The target was an inclusion body protein from Bradyrhizobium ivorense.

Target sequence: MGTVDALIVVDTEGALSSGSAVDNSFLVDNNGYLGSWNEGTPTLNTVVQDGQVANWSVTPVSATGQVSITGFSGQMISTSVCKPAPQVGNPDVWSGRIESHGQFASFSYTIALSIGGRPMTLNSFIKVV

Starting nanobody, numbered sequentially: QVQLVESGGGLVQAGGSLRLSCTASGRTSEINIVAWFRQAPGKEREFLATVIWDTGVTYYMDSVKGRFTISRDKGKNTVYLQMDSLKPEDTAVYYCTAITFKGGPRFYWGQGTQVTVSS

Backbone model:
Amino acid sequence: MGTVDALIVVDTEGALSSGSAVDNSFLVDNNGYLGSWNEGTPTLNTVVQDGQVANWSVTPVSATGQVSITGFSGQMISTSVCKPAPQVGNPDVWSGRIESHGQFASFSYTIALSIGGRPMTLNSFIKVV
Amino acid sequence: QVQLVESGGGLVQAGGSLRLSCTASGRTSEINIVAWFRQAPGKEREFLATVIWDTGVTYYMDSVKGRFTISRDKGKNTVYLQMDSLKPEDTAVYYCTAITFKGGPRFYWGQGTQVTVSS
Repeated sequence: MGTVDALIVVDTEGALSSGSAVDNSFLVDNNGYLGSWNEGTPTLNTVVQDGQVANWSVTPVSATGQVSITGFSGQMISTSVCKPAPQVGNPDVWSGRIESHGQFASFSYTIALSIGGRPMTLNSFIKVV
Repeated sequence: QVQLVESGGGLVQAGGSLRLSCTASGRTSEINIVAWFRQAPGKEREFLATVIWDTGVTYYMDSVKGRFTISRDKGKNTVYLQMDSLKPEDTAVYYCTAITFKGGPRFYWGQGTQVTVSS
């Protein structure tokens, strides 16, 4: 069973100048999902299966940009479906195993980011299939 | 606005190599990211690798890490995907996408190039 990898790409200059990570970010995952928060996409979902390990990472679009994940919250965490934590040996990547307990549903989560030292958030979903 | 054309696909035996190209035209100065995806018959589209246009920083999915290399030539407005140690399961249509952030994130797709890996 392979991993599911989600990469969040951030225009840090745009995010800092506008105060909005939402308007300046997109997500891509290895199940072919590609979407932005601001292009009318109703909800960004990453498709997962029970027992998979999910990995999240972020990158800026410019050499001088700085962005990192600082935490996760929301339904995905409170229901214990997935509790991402910094990966041992590679703490810039956050990982968690999907433990849905037979629930085939979407679970919301919030990713907390530090963008140039400023806290911002993005909201997304995993969809257990 | 941004047009992309993939090339370099074809038939290759398992263990072989191919180099795909993705050439951009139009408003190429606005490109921030180029990525490669693939889609095999009957399967969902799969993200493979990306390169940040300004920095040259790359990201790869585990399924292709060590076998595929993404690179770009800014002078030619071209992104390459070097594919080594090809396997029959790599058979798919390969697509590039360019992502721009000016005016909000937007995605531009090529029409794809077929790669077939025979056993």

All structures were computer models, and effects on binding were predicted from them rather than measured.

## Step 1: V57Y

V57Y replaced a CDR2 valine that had no consistent target contact. The mutation was predicted to be beneficial and joined the incumbent, the best design so far. Tyr57 lay against target Leu7 and Thr59, suggesting that its ring reached a strand surface beyond the range of valine. Binder Phe47 and Tyr59 also gained hydrogen bonds to the target backbone.

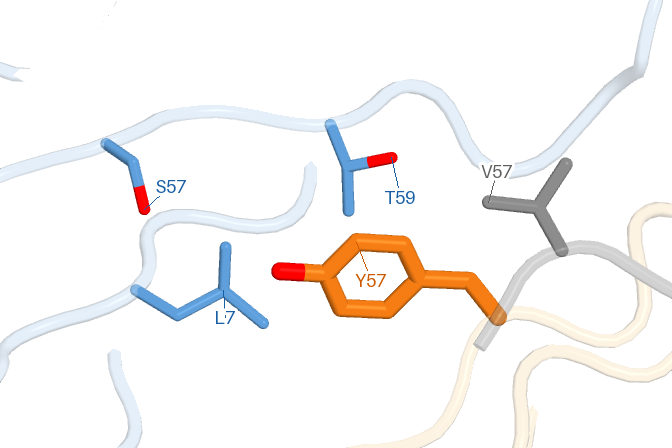
V57Y is shown with the old side chain in gray, the new one in orange, and target Leu7, Ser57 and Thr59 in blue. In every panel, a dashed line is a polar contact in that particular model; the discussion ignores those that don't recur across predictions.

## Step 2: I33T

In CDR1, I33T altered an isoleucine that contacted target Val9, Phe26 and Val61. A deleterious effect was predicted, and Ile33 stayed. Thr33 kept only Phe26, probably because a shorter, polar side chain covered this hydrophobic patch poorly.

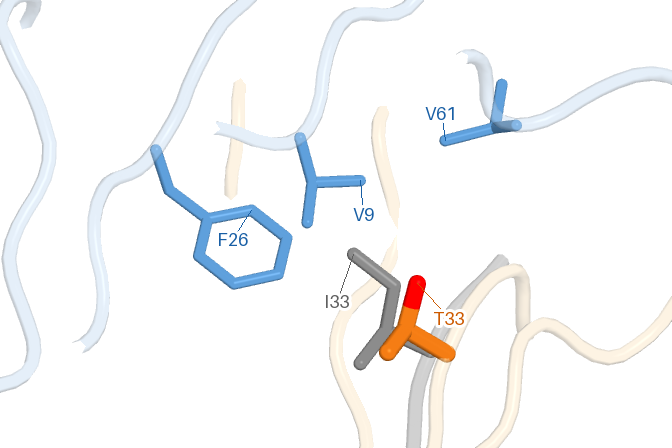
I33T is shown with target Val9, Phe26 and Val61.

## Step 3: D54M

D54M removed a CDR2 aspartate that touched target Ser62 and hydrogen-bonded to the Ala63 backbone. It was predicted to be deleterious and was discarded. Met54 merely grazed target Val61, which apparently did not compensate for the lost polar attachment to this loop.

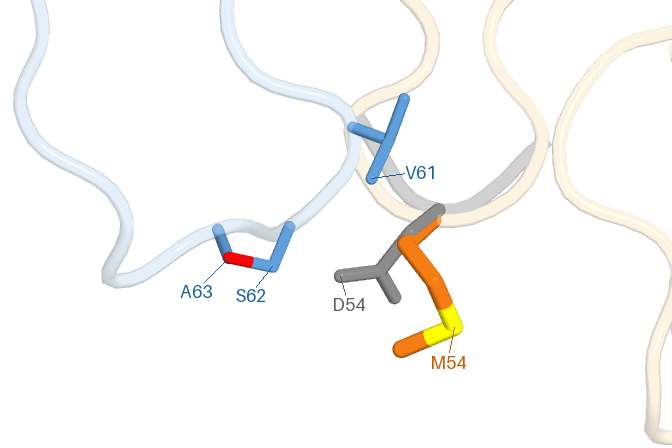
D54M appears beside target Val61, Ser62 and Ala63.

## Step 4: Y57A

Y57A truncated the CDR2 tyrosine resting on target Leu7 and Thr59. The predicted effect was deleterious, so the incumbent kept Tyr57. Alanine, like the original valine, made no persistent contact, supporting the inference that the ring's reach mattered.

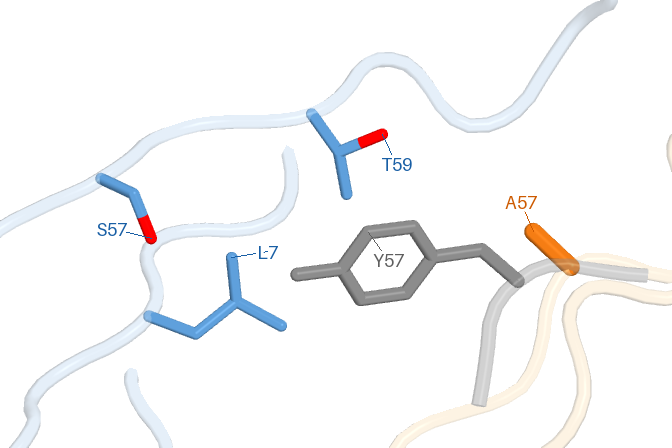
Y57A is shown with target Leu7, Ser57 and Thr59.

## Step 5: N32I

N32I changed a CDR1 asparagine in contact with target Val61. This mutation was predicted to be deleterious and was dropped. Ile32 still touched Val61, but the binder's adjacent Ile33 no longer did, so the branched side chain may have disturbed how CDR1 settled.

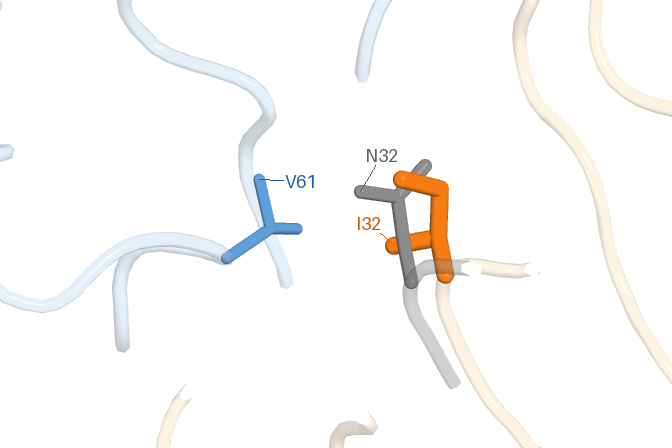
N32I appears next to target Val61.

## Step 6: G104V

G104V added a side chain to a CDR3 glycine that only brushed target Asp23. With a deleterious effect predicted, the incumbent stood. Val104 reached target Asn38, while binder Asn32 lost target Val61 and binder Asp62 lost its hydrogen bond to target Asn30. Valine may have restricted a loop conformation that glycine allowed.

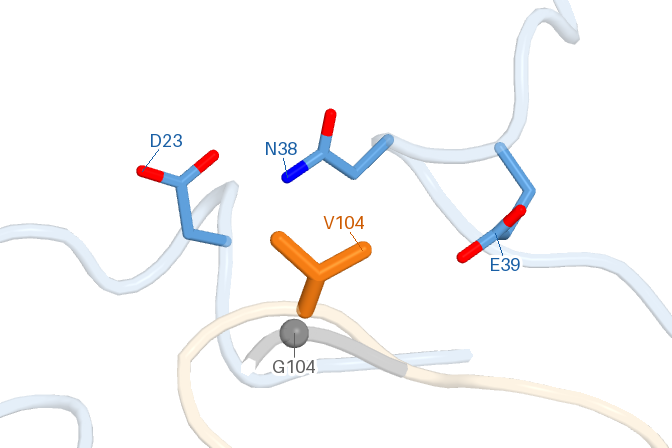
G104V is drawn with target Asp23, Asn38 and Glu39.

## Step 7: D54S

D54S shortened the CDR2 aspartate that engaged target Ser62 and the Ala63 backbone. It was predicted to be strongly deleterious and was rejected. The complex could not be modelled reliably, leaving no contacts to explain the size of the effect.

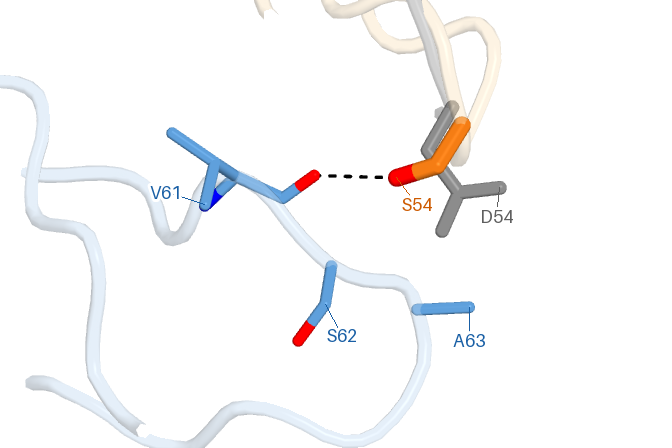
D54S is shown with target Val61, Ser62 and Ala63.

## Step 8: I33M

I33M substituted a flexible side chain for the CDR1 isoleucine over target Val9, Phe26 and Val61. The change was predicted to be roughly neutral, and Ile33 was retained. Met33 held Val9 and Phe26 but not Val61, suggesting that a similarly sized hydrophobic residue could serve about as well.

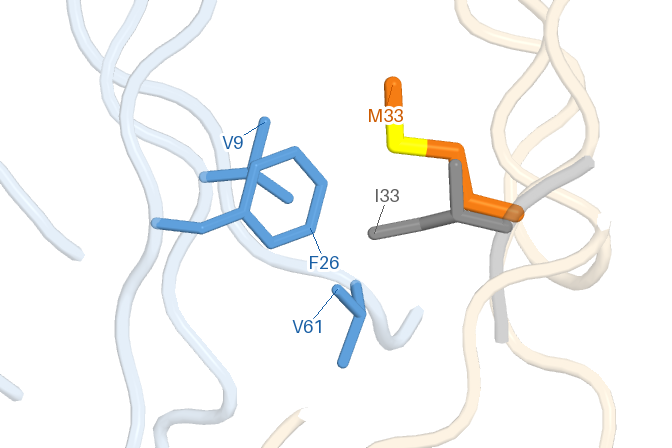
I33M appears with target Val9, Phe26 and Val61.

## Step 9: D54L

D54L put a nonpolar residue of similar shape where the CDR2 aspartate met target Ser62 and Ala63. The prediction was deleterious, and Asp54 remained. Leu54 preserved the Ser62 contact but not the hydrogen bond to Ala63, implying that shape alone could not replace the carboxylate.

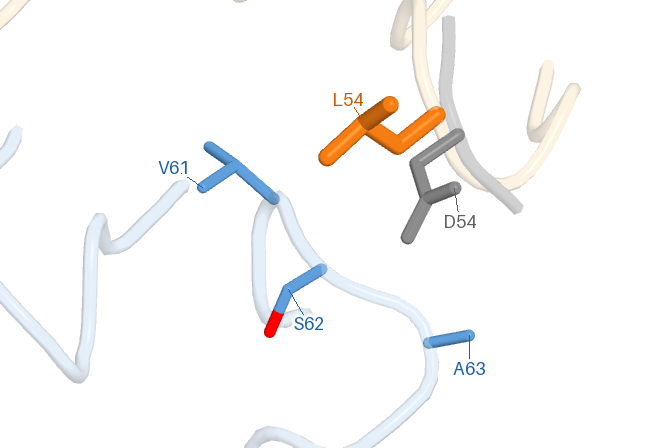
D54L is drawn beside target Val61, Ser62 and Ala63.

## Step 10: P105Y

P105Y replaced the CDR3 proline that lay against target Asp23, Ser36 and Asn38. Predicted to be deleterious, it was not carried forward. Tyr105 hydrogen-bonded to the target Ser25 backbone and touched Phe26 and Ser36. However, binder Ile33 lost target Val61 and binder Phe47 lost its backbone hydrogen bond to target Gly32, so accommodating the ring may have strained the fit elsewhere.

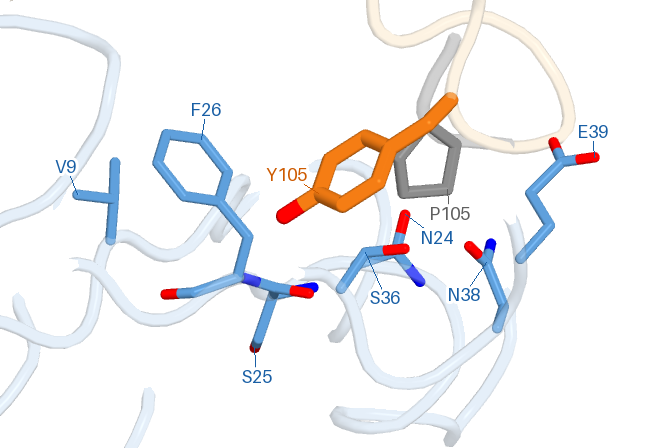
P105Y is shown among target residues including Ser25, Phe26, Ser36 and Asn38.

## Step 11: I33Y

I33Y introduced an aromatic ring where the CDR1 isoleucine met target Val9, Phe26 and Val61. A strongly deleterious effect was predicted, leaving the incumbent unchanged. The new tyrosine retained Val9 and Phe26, but binder Phe47 parted from target Gly32 and binder Tyr57 from target Leu7. The ring was probably too bulky for this site.

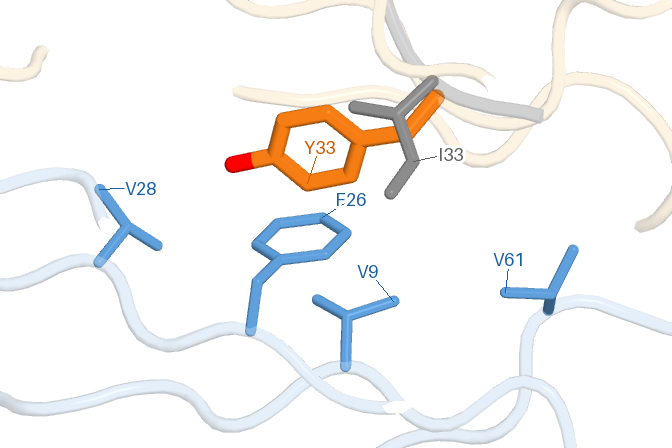
I33Y appears with target Val9, Phe26, Val28 and Val61.

## Step 12: F107E

F107E placed a charged residue at the CDR3 position where phenylalanine contacted target Leu34. It was predicted to be beneficial and entered the incumbent alongside V57Y. Glu107 only skimmed Leu34, and nothing was gained elsewhere, so the contacts did not explain the improvement.

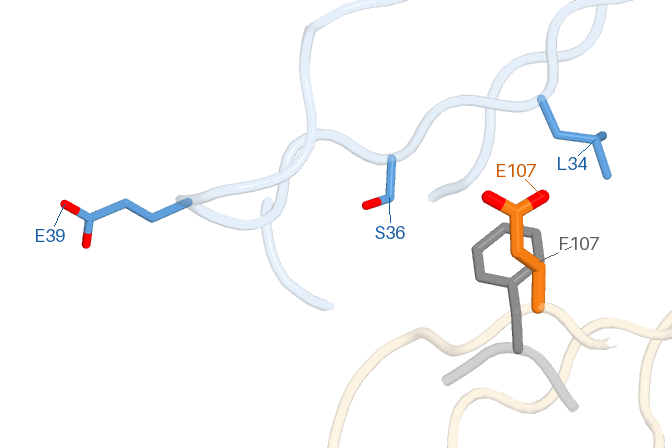
F107E is drawn with target Leu34, Ser36 and Glu39.

## Step 13: N32Y

N32Y enlarged the CDR1 asparagine that touched target Val61. The predicted effect was strongly deleterious, and the mutation was discarded. Tyr32 contacted target Asp11 as well as Val61, while binder Phe101 lost Val61. The tyrosine may have crowded a surface that Phe101 already occupied.

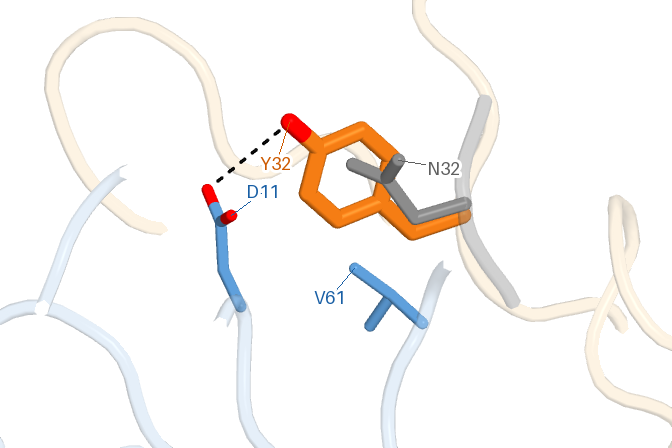
N32Y is shown beside target Asp11 and Val61.

## Step 14: P105Q

P105Q exchanged the CDR3 proline, which by then rested only on target Asp23. It was predicted to be essentially neutral and was not adopted. Gln105 made glancing contacts with target Asp23, Ser25 and Trp37 through Glu39. Binder Phe37 and Ile99 gained target Trp37 while binder Phe101 lost target Phe26, changes that may have offset one another.

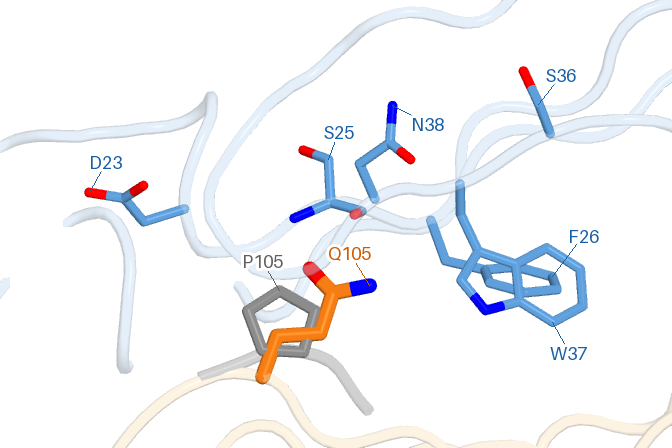
P105Q appears among target residues including Asp23, Ser25, Trp37 and Asn38.

## Step 15: Y59R

Y59R replaced a CDR2 tyrosine lying against target Leu7. A deleterious outcome was predicted, so Tyr59 stayed. Arg59 kept Leu7 and added a hydrogen bond to target Ser57, but a flexible, charged side chain probably suited the leucine less well than a flat ring.

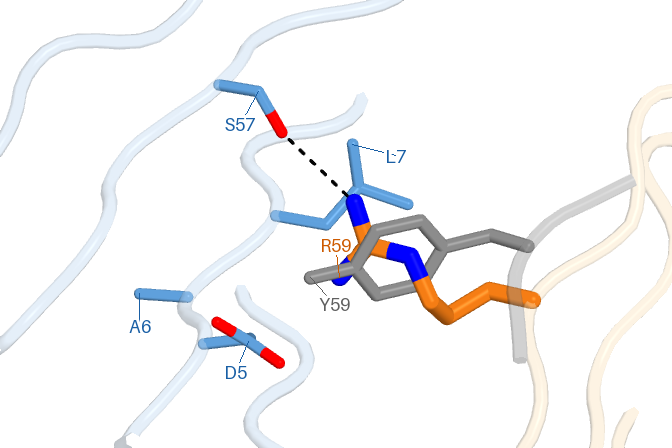
Y59R is drawn with target Asp5, Ala6, Leu7 and Ser57.

## Step 16: F101W

F101W enlarged the CDR3 ring surrounded by target Asp11, Asn24, Ser25, Phe26 and Val61. It was predicted to be strongly deleterious, and the incumbent kept Phe101. Trp101 hydrogen-bonded to Asp11 but lost Val61, and binder Pro105 lost target Asp23. The indole may have been too large to fit without displacing the loop.

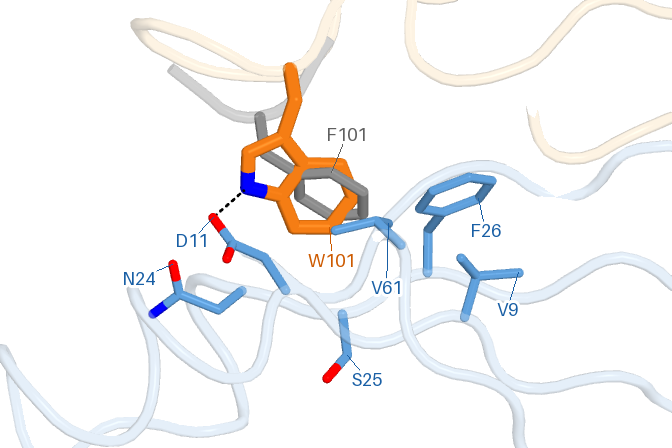
F101W is shown with target Val9, Asp11, Asn24, Ser25, Phe26 and Val61.

## Step 17: N32A

N32A trimmed the CDR1 asparagine touching target Val61. The effect was predicted to be beneficial, and the variant became the incumbent. Ala32 kept Val61, and binder Tyr59, Met61 and Asp62 gained contacts around target Asn30 and Gly32, although binder Phe101 lost target Phe26 and Val61. Given the isoleucine and tyrosine results, a small residue here probably let the binder settle more easily.

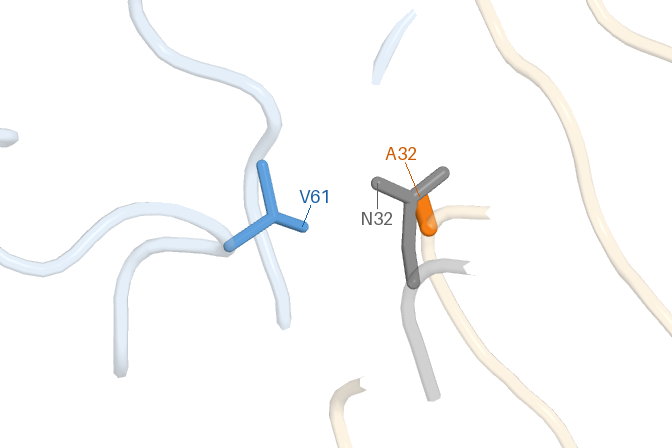
N32A appears beside target Val61.

## Step 18: I33T

I33T was applied again, now next to Ala32, with the CDR1 isoleucine covering target Val9, Phe26 and Val61. The mutation was predicted to be deleterious and was rejected. Thr33 once more held only Phe26, and the binder shifted on the target, suggesting that the patch still needed a larger hydrophobic partner.

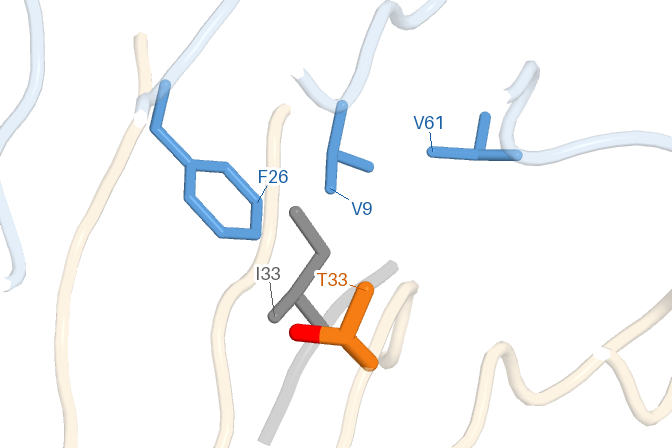
I33T is drawn with target Val9, Phe26 and Val61.

## Final design and interface preferences

The best design carried N32A+V57Y+F107E, a combination predicted to be strongly beneficial relative to the start, and its interface was modelled with confidence.

Final sequence: QVQLVESGGGLVQAGGSLRLSCTASGRTSEIAIVAWFRQAPGKEREFLATVIWDTGYTYYMDSVKGRFTISRDKGKNTVYLQMDSLKPEDTAVYYCTAITFKGGPREYWGQGTQVTVSS

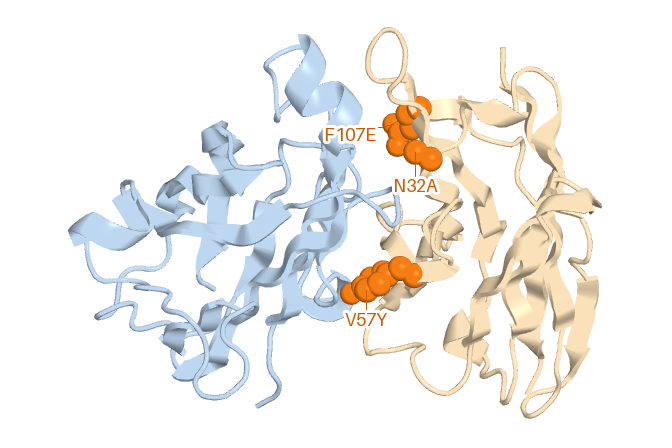
The final complex is shown with the target in pale blue, the binder in pale orange and the N32A+V57Y+F107E side chains as orange spheres.

The predictions favored hydrophobic cover for the target's strands and adjoining Val61. Binder position 33 needed a medium-sized nonpolar residue, isoleucine or methionine, over target Val9 and Phe26, a patch also touched by binder Ile52 and Ile99. Tyrosines were preferred at binder positions 57 and 59, against target Leu7, and phenylalanine over tryptophan at binder position 101.

Around this core, the models favored a small residue at binder position 32, aspartate at 54 beside the target's Ser62 loop, glycine at 104 and, for unclear reasons, glutamate at 107. They disfavored replacing Asp54, placing threonine at 33, or introducing larger aromatic rings at 32, 33, 101 or 105, even where the new side chain added a hydrogen bond.